Q: What chemical problem does this site on the SUKH-4 immunity protein from Actinocatenispora thailandica pose for a binder?

A: It mixes aliphatic and aromatic side chains with charged groups and exposed backbone. A binder has to cover the greasy parts while compensating any polar group it cuts off from water. All the structures and binding effects discussed here come from computation, not measurement.

Q: The target sequence is: MFLANEGLPEQDLLVEYCDWQNVSSIDIGSNSFLSIGNAGDEILGIDTTTARVVAISRIDADIAYIASSVITFAALLEAFTRRYPFLPDKSGPDGFVHAADEFKSELQRIDASALSEDPGFWNDLLMDISIGDYCE

The starting design, a 70-residue minibinder, is: SKEERVFEAMEELIRRVIEDEIDFDEAIEELLDYIIELYPDDFQNPSARKNLAHILPYVLRFFLKLELSQ

Modelled complex:
């Protein structure tokens, strides 16, 4: 049983990687994706044609954009991890909104297309941050 | 573009692995170092480098398998 104040486990707040030696592909329509792990309840994938990082729904195979490449994805993950926990800098509900807005600006600097989908991976995360779901 | 340069570097590293000039782990490290040099603003913090190091083996292994299947 973990104590609440122990160090975080290995980087599984947003993503969990599978064993890299057992990498597999998933065909959806005419597109092929490299399955490398999980993003929440969805499959974390890499589009083998475009090199984009995506989340693939296990329910309907819908594809959500995450990053333009694994390079930008690595930087986006670091930006999240560095800012977590997202604490308000002022009292009241606007404090979490401000924290989300600062993260939003950094996401767009790293990957101009990160917020191209709404609903989408980062836009949904930003909503959750803005209501205080990532303050712990 | 930087993305094209990374892809070309990856292809060359895969060729070197196939020809036994370097091993797979060496190829990962060389590609990681090359990417960090190309994207210095994105990889100032060691944790971004660690994230990329976790991902690159999946990418390289896939393309290595693809090349060997020809």
């Amino acid at each position: 049983m973990f104590l609440a104040n122990e160090g975080l486990p290995e980087q599984d707040l947003l993503v969990e990687y599978c064993d890299w030696q057992n990498v597999s592909s998933i065909d959806i329509g005419s597109n092929s994706f490299l399955s490398i792990g999980n993003a929440g309840d969805e499959i974390l994938g890499i589009d083998t044609t475009t090199a984009r990082v995506v989340a693939i729904s296990r329910i309907d195979a819908d594809i959500a954009y995450i990053a333009s490449s694994v390079i930008t994805f690595a930087a986006l993950l670091e930006a999240f991890t560095r800012r977590y926990p997202f604490l308000p800098d002022k009292s009241g509900p606007d404090g979490f909104v401000h924290a989300a807005d600062e993260f939003k600006s950094e996401l767009q600097r790293i990957d101009a297309s990160a917020l191209s989908e709404d609903p989408g991976f980062w836009n949904d995360l930003l909503m959750d941050i803005s209501i205080g779901d990532y303050c712990e | 573009s930087k993305e094209e340069r990374v892809f070309e570097a990856m292809e060359e590293l895969i060729r070197r692995v196939i020809e036994d000039e370097i091993d797979f782990d060496e190829a990962i490290e060389e590609l990681l170092d090359y990417i960090i040099e190309l994207y210095p603003d994105d990889f100032q913090n060691p944790s971004a480098r660690k994230n990329l190091a976790h991902i690159l083996p999946y990418v390289l292994r896939f393309f290595l398998k693809l090349e060997l299947s020809q």

How do they meet?

A: The binder's third helix runs from the target's helical V70, I71 and A74, past the strand residue Y17, to W20 in a loop. The binder's other helices and the loop before the third add contacts, notably with the target's I71. Each round makes swaps in the current lead, initially the starting design, so swapped positions are always the binder's.

Q: Do A to K at position 48 and R to L at position 61 improve, impair or maintain predicted binding?

A: They likely impair it greatly. In the lead's third helix, A48 rests against the target's E78, and R61 against its W20 and Q21. The variant has no reliable placement on the target, so its contacts cannot explain the loss.

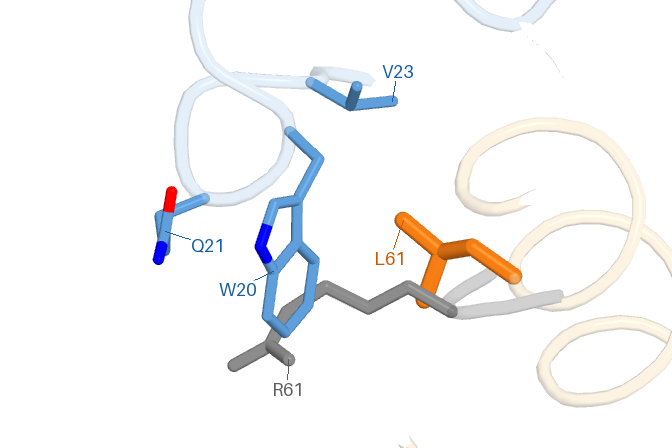
R to L at position 61 near the target's W20, Q21 and V23, with the old side chain gray, the new one orange and target residues blue. Throughout, dashed lines are the polar contacts of just the one model drawn; the text counts only contacts that most of the models share.

Q: Up, down or flat: predicted binding after F to Y at position 24, L to S at position 52 and P to L at position 57?

A: Far down. The lead's F24, in the second helix, and P57 both touch the target's W20, while L52 covers its V70, I71 and A74. Serine would leave that greasy patch poorly covered, but with three swaps and no dependable model of the complex, that is a guess.

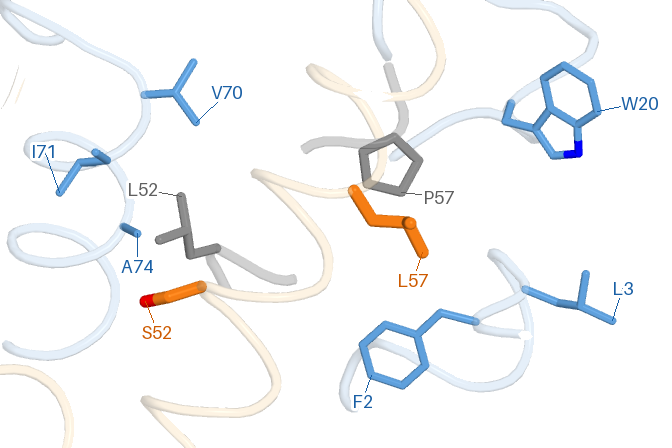
L to S at position 52 and P to L at position 57, with the target's W20, V70, I71 and A74.

Q: With H to Q at position 54 and F to Y at position 63, is the variant predicted to bind worse than the current lead?

A: No, far better, and both swaps carry forward. Q54 lies against the target's Y17, as histidine did. F63 had no stable contact, whereas Y63 hydrogen bonds to the backbone of the target's T48. That bond is new, but the paired swaps leave the source of the gain uncertain.

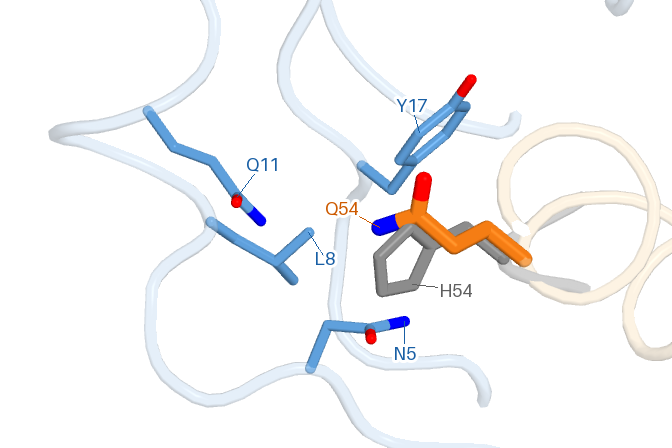
H to Q at position 54, with the target's Q11 and Y17.

Q: If Y to F at position 58 went in, would the modelled complex be more or less stable?

A: More stable, making this the current lead. The ring keeps the target's Y17, C18, W20, V23 and I36 as neighbors and adds D19, while giving up a hydrogen bond to the C18 backbone. The binder's R61 also gains a bond to the target's Q21 backbone. Perhaps the hydroxyl's bond did not repay the cost of taking it out of water.

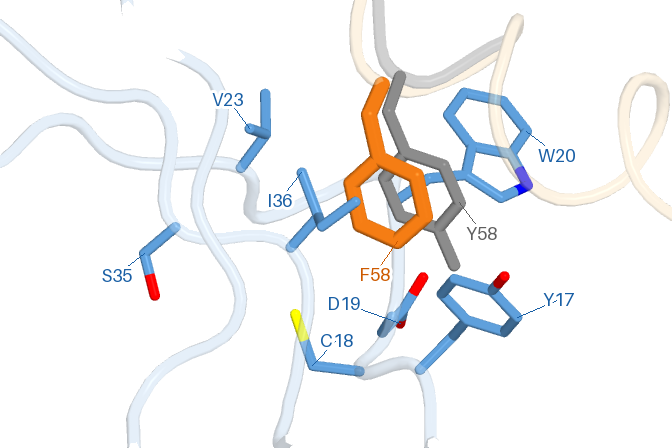
Y to F at position 58 among the target's Y17, C18, D19, W20, V23 and I36.

Q: Could N to I at position 51 give a tighter predicted hold?

A: No, a looser one. N51 hydrogen bonds to the backbone of the target's A74. Isoleucine still touches the target's A74 and L77 and adds E78, but cannot form that bond, and the binder's L52 loses the target's V70. Extra nonpolar contact seems a poor substitute here.

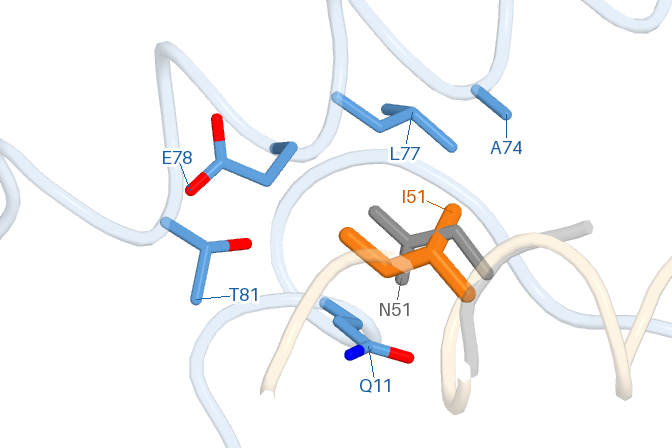
N to I at position 51 beside the target's A74, L77 and E78.

Q: Does K to R at position 50 improve, impair or maintain predicted binding?

A: It likely maintains it, and the lead stands. Both side chains are positive, and neither makes lasting contact with the target.

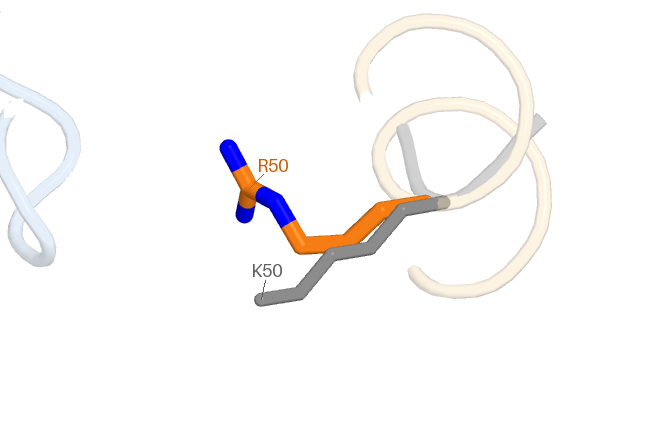
K to R at position 50, with no target residue close enough to draw.

Q: Up, down or flat in the predictions: Y to F at position 39 together with N to I at position 51?

A: Down. Either ring at loop position 39 touches the target's I71. I51 again forfeits the bond to the target's A74 backbone, and since that swap fares worse alone, it probably explains this loss too.

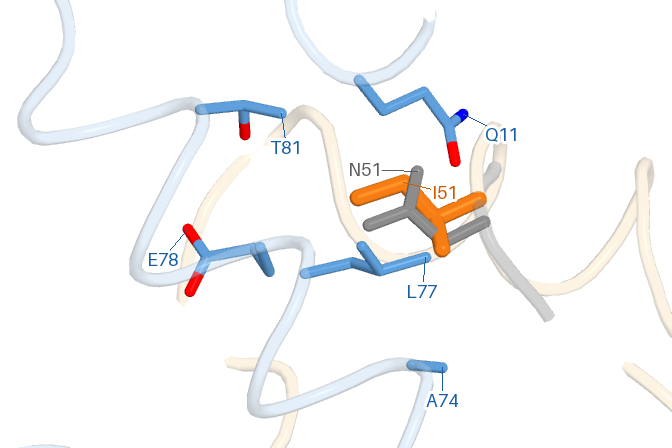
N to I at position 51, with the target's Q11, A74, L77 and E78.

Q: Is a variant with F to L at position 24, F to Y at position 43 and L to N at position 52 predicted to bind worse than the current lead?

A: Yes, far worse. In the lead, F24 meets the target's W20, the loop residue F43 its I71 and A74, and L52 its V70 and A74. Polar groups may suit that helical patch badly, but the variant settles into no trustworthy arrangement that could confirm it.

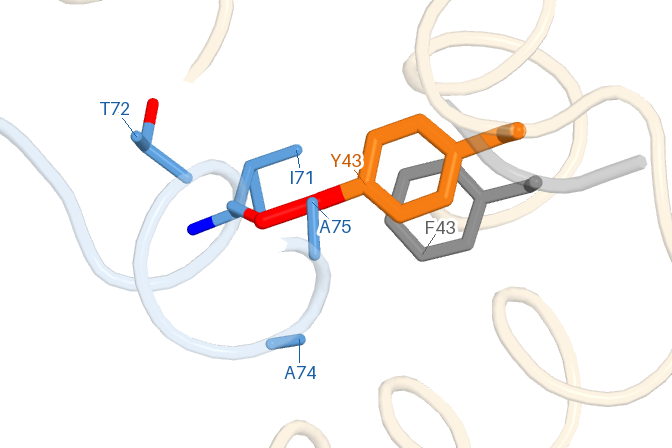
F to Y at position 43 near the target's I71, A74 and A75.

Q: With N to R at position 45, L to M at position 52 and F to T at position 62, would the modelled complex be more or less stable?

A: Much less stable. R45 replaces a hydrogen bond to the target's E78 with a salt bridge and reaches its T81 and R82. However, M52 touches the target's I71 instead of V70, and the smaller T62 keeps its L34 but loses T48. The new polar contacts do not rescue the combination, and no single swap can be blamed.

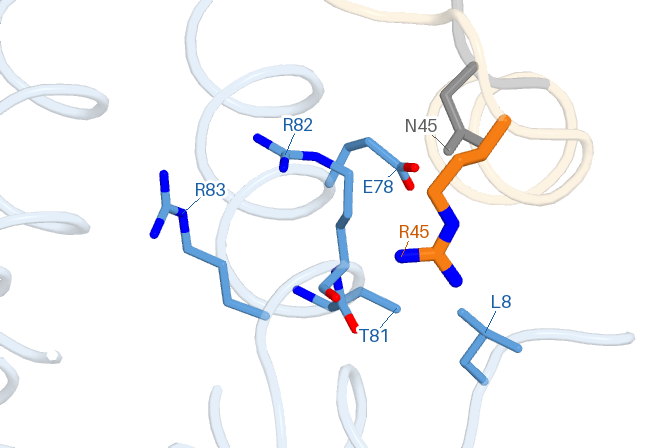
N to R at position 45, with the target's E78, T81 and R82.

Q: Could I to L at position 55, L to V at position 60 and F to Y at position 62 tighten the predicted hold?

A: Yes, a tighter hold, and all three join the current lead. L55 keeps the target's Y17, V70 and F73 and adds A74. Y62 retains the target's L34 and T48, and position 60 stays out of contact. Elsewhere, the binder's V59 reaches the target's V70, and its D42 forms a salt bridge with the target's R109. A snugger helix fit is plausible, though the swaps cannot be judged separately.

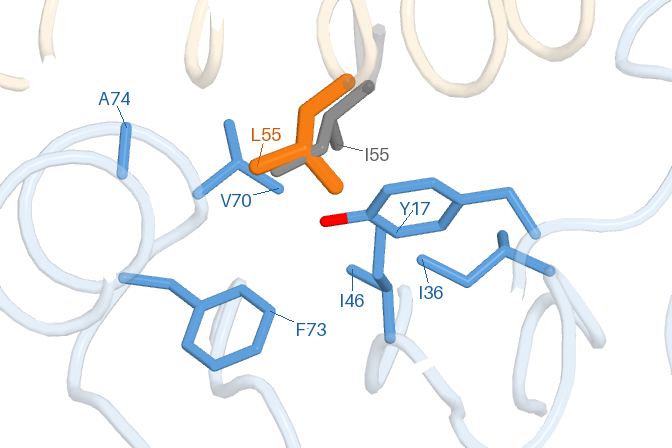
I to L at position 55 among the target's Y17, V70, F73 and A74.

Q: Do F to V at position 24, N to L at position 51 and P to I at position 57 improve, impair or maintain predicted binding?

A: They likely impair it severely. V24 no longer reaches the target's W20, though I57 still does. L51 leaves the target's A74, backbone bond included, for its Q11, L77 and E78. That echoes isoleucine at 51, and thinner cover on W20 may add to the cost.

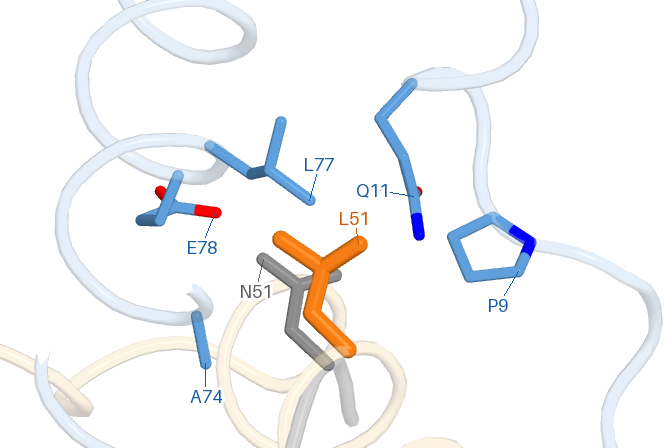
N to L at position 51, with the target's Q11, A74, L77 and E78.

Q: Up, down or flat: predicted binding after F to N at position 58?

A: Sharply down. Asparagine hydrogen bonds to the backbone of the target's C18, W20 and I36, but loses the ring's close fit against Y17, C18 and D19. The binder's F24 and N45 also lose their partners. As with tyrosine, backbone bonds here seem to be worth less than a plain nonpolar ring.

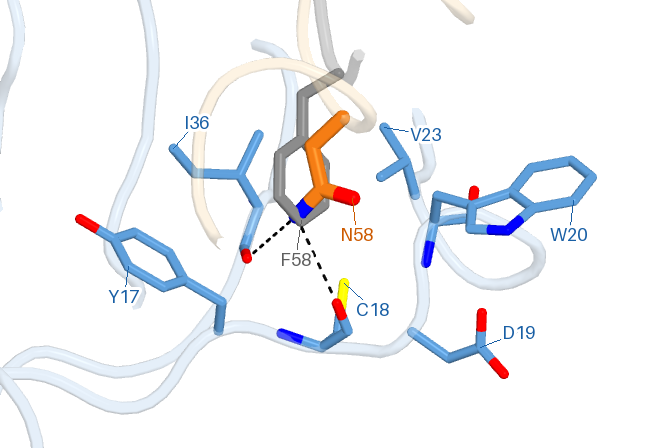
F to N at position 58 among the target's Y17, C18, W20, V23 and I36.

Q: With F to H at position 24 and P to I at position 57, is predicted binding worse than the current lead's?

A: Yes, much worse. Both original residues lean on the target's W20, but H24 has no stable contact and I57 only grazes it. The binder's N51 also loses its bond to the target's A74, suggesting that disturbing the fit around W20 shifts the wider interface.

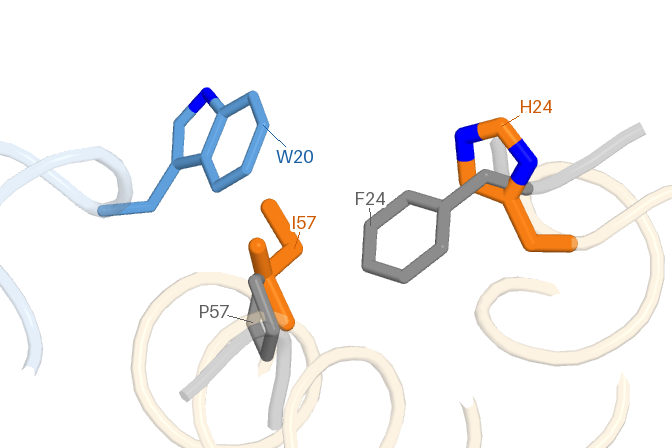
F to H at position 24 and P to I at position 57, with the target's W20.

Q: If A to K at position 9 and R to M at position 61 went in, would the modelled complex be more or less stable?

A: About equally stable, so the lead stays. Position 9, in the first helix, is off the interface. M61 touches the target's W20 and V23 as arginine does, and the bond to the target's Q21 backbone passes to the binder's K65. A long side chain may matter more at 61 than its charge.

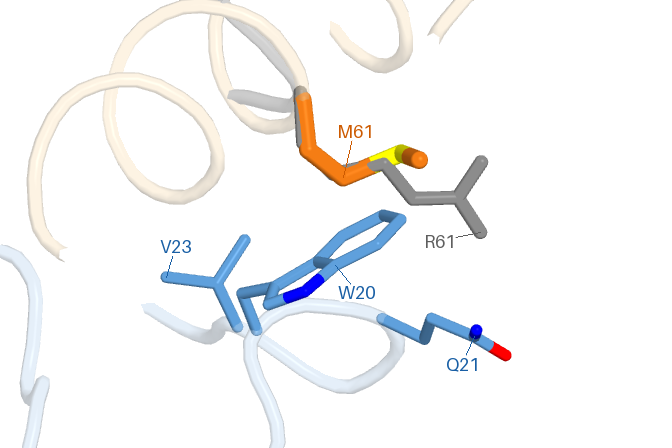
R to M at position 61 beside the target's W20, Q21 and V23.

Q: Could Y to F at position 39 and Y to L at position 63 give a tighter predicted hold?

A: No, the hold stays similar, and neither is kept. F39 preserves contact with the target's I71, while L63 drops the bond to its T48 backbone. That bond appears dispensable, a reason not to credit it for the earlier large gain.

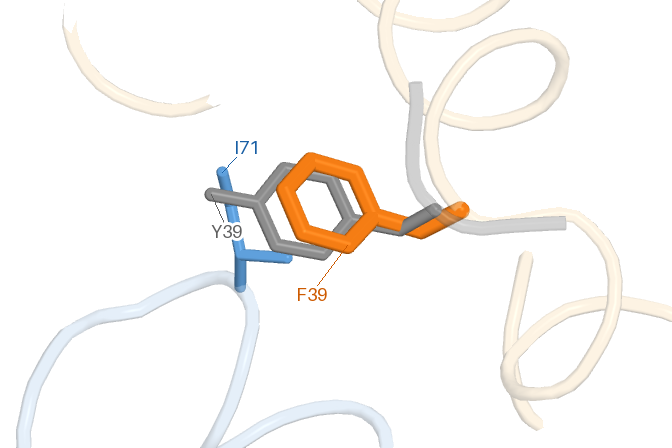
Y to F at position 39 next to the target's I71.

Q: Do V to L at position 6, L to Y at position 52 and R to N at position 61 improve, impair or maintain predicted binding?

A: They likely impair it heavily. L6, in the first helix, only brushes the target's I71, which valine contacts steadily. Y52 bonds to the I71 backbone but loses the target's V70, and the shorter N61 keeps the target's W20 while losing V23 and Q21. Both regions seem to fit less well, though the blame cannot be divided.

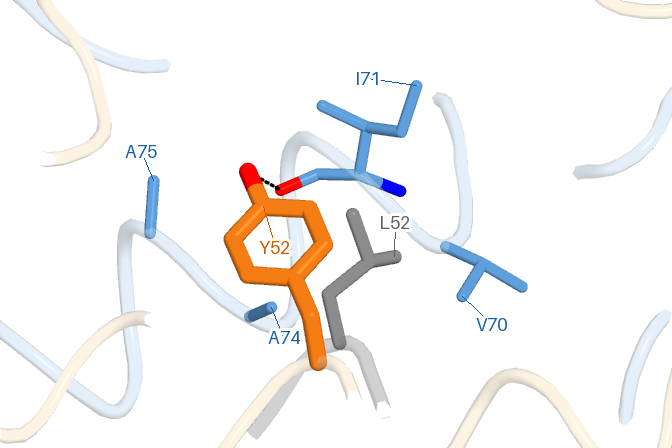
L to Y at position 52, with the target's V70, I71 and A74.

Q: Up, down or flat: predicted binding after K to R at position 50 in this lead?

A: Flat, so lysine stays. It has no stable partner, and arginine just skims the target's Q11, presumably too lightly to matter.

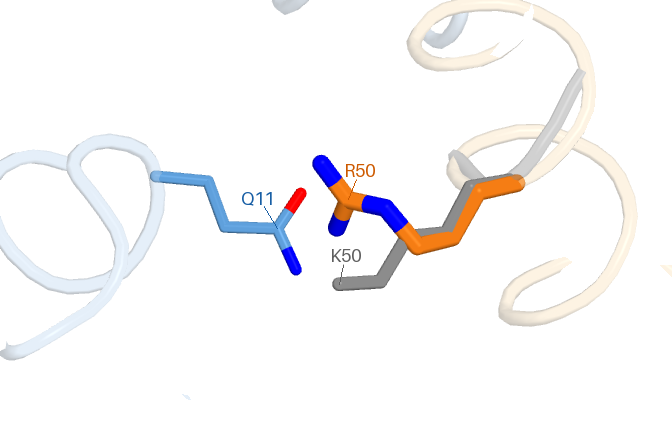
K to R at position 50 near the target's Q11.

Q: Is a variant with D to E at position 42, Q to N at position 54 and Y to D at position 62 predicted to bind worse than the current lead?

A: No, it is about equivalent, and the lead is unchanged. E42, in the loop, keeps the target's A75 but loses the salt bridge to R109. N54 still meets the target's Y17, and D62 keeps its L34 but loses T48. Neither the salt bridge nor the ring at 62 looks essential.

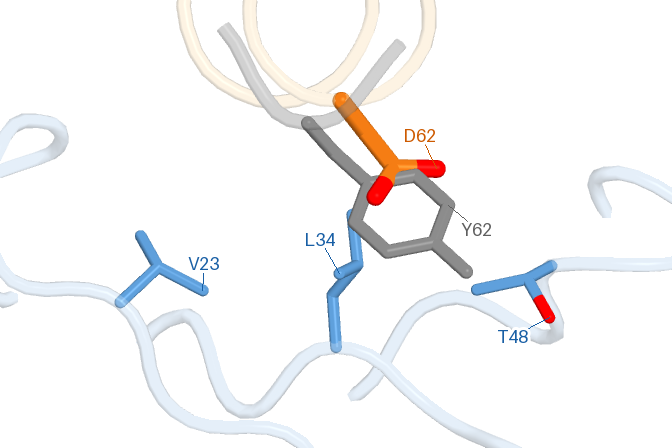
Y to D at position 62, with the target's V23, L34 and T48.

Q: With I to T at position 35 and S to T at position 47, would the modelled complex be more or less stable?

A: About equally stable, and neither carries forward. T35, in the second helix, still touches the target's I71. T47 rests on the target's E78 and T81, where serine only grazes E78, while the binder's L52 loses the target's V70. These small changes may offset each other.

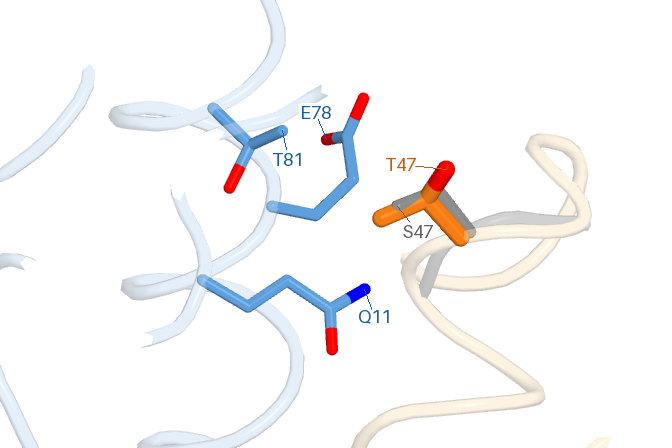
S to T at position 47 beside the target's E78 and T81.

Q: Which design comes out best overall?

A: The current lead, with Q54, L55, F58, V60, Y62 and Y63. It has a confidently modelled interface and is predicted to bind far better than the start.

Its sequence is: SKEERVFEAMEELIRRVIEDEIDFDEAIEELLDYIIELYPDDFQNPSARKNLAQLLPFVVRYYLKLELSQ

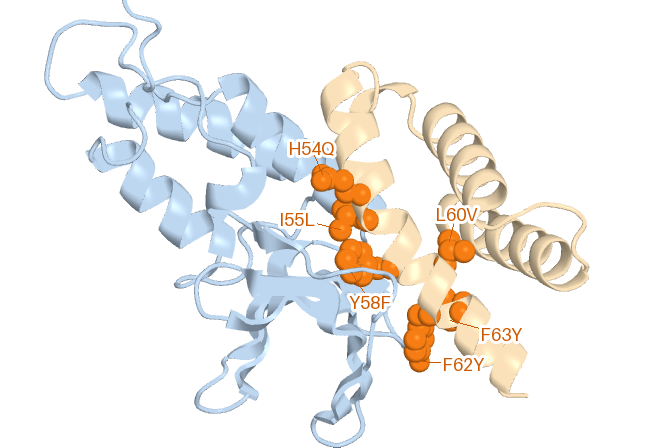
The final complex, with the target pale blue, the binder pale orange and side chains that differ from the start as orange spheres.

Q: What does this target want from a binder?

A: The clearest evidence comes from single swaps. The predictions favor phenylalanine at binder position 58, beside the target's Y17 and W20, over tyrosine or asparagine. At 51 they favor asparagine, bonded to the target's A74 backbone, over a greasy side chain.

Grouped swaps suggest keeping F24 and P57 against the target's W20, a long side chain at 61, and leucines at 52 and 55 over the patch around the target's V70 and A74. Q54 and Y63 are favored as a pair, while binder positions 9, 35, 39, 42, 47, 50 and 62 tolerate at least one alternative.

The predictions argue against uncovering the target's W20 or trading well-fitted nonpolar side chains at the center of the interface for extra hydrogen bonds.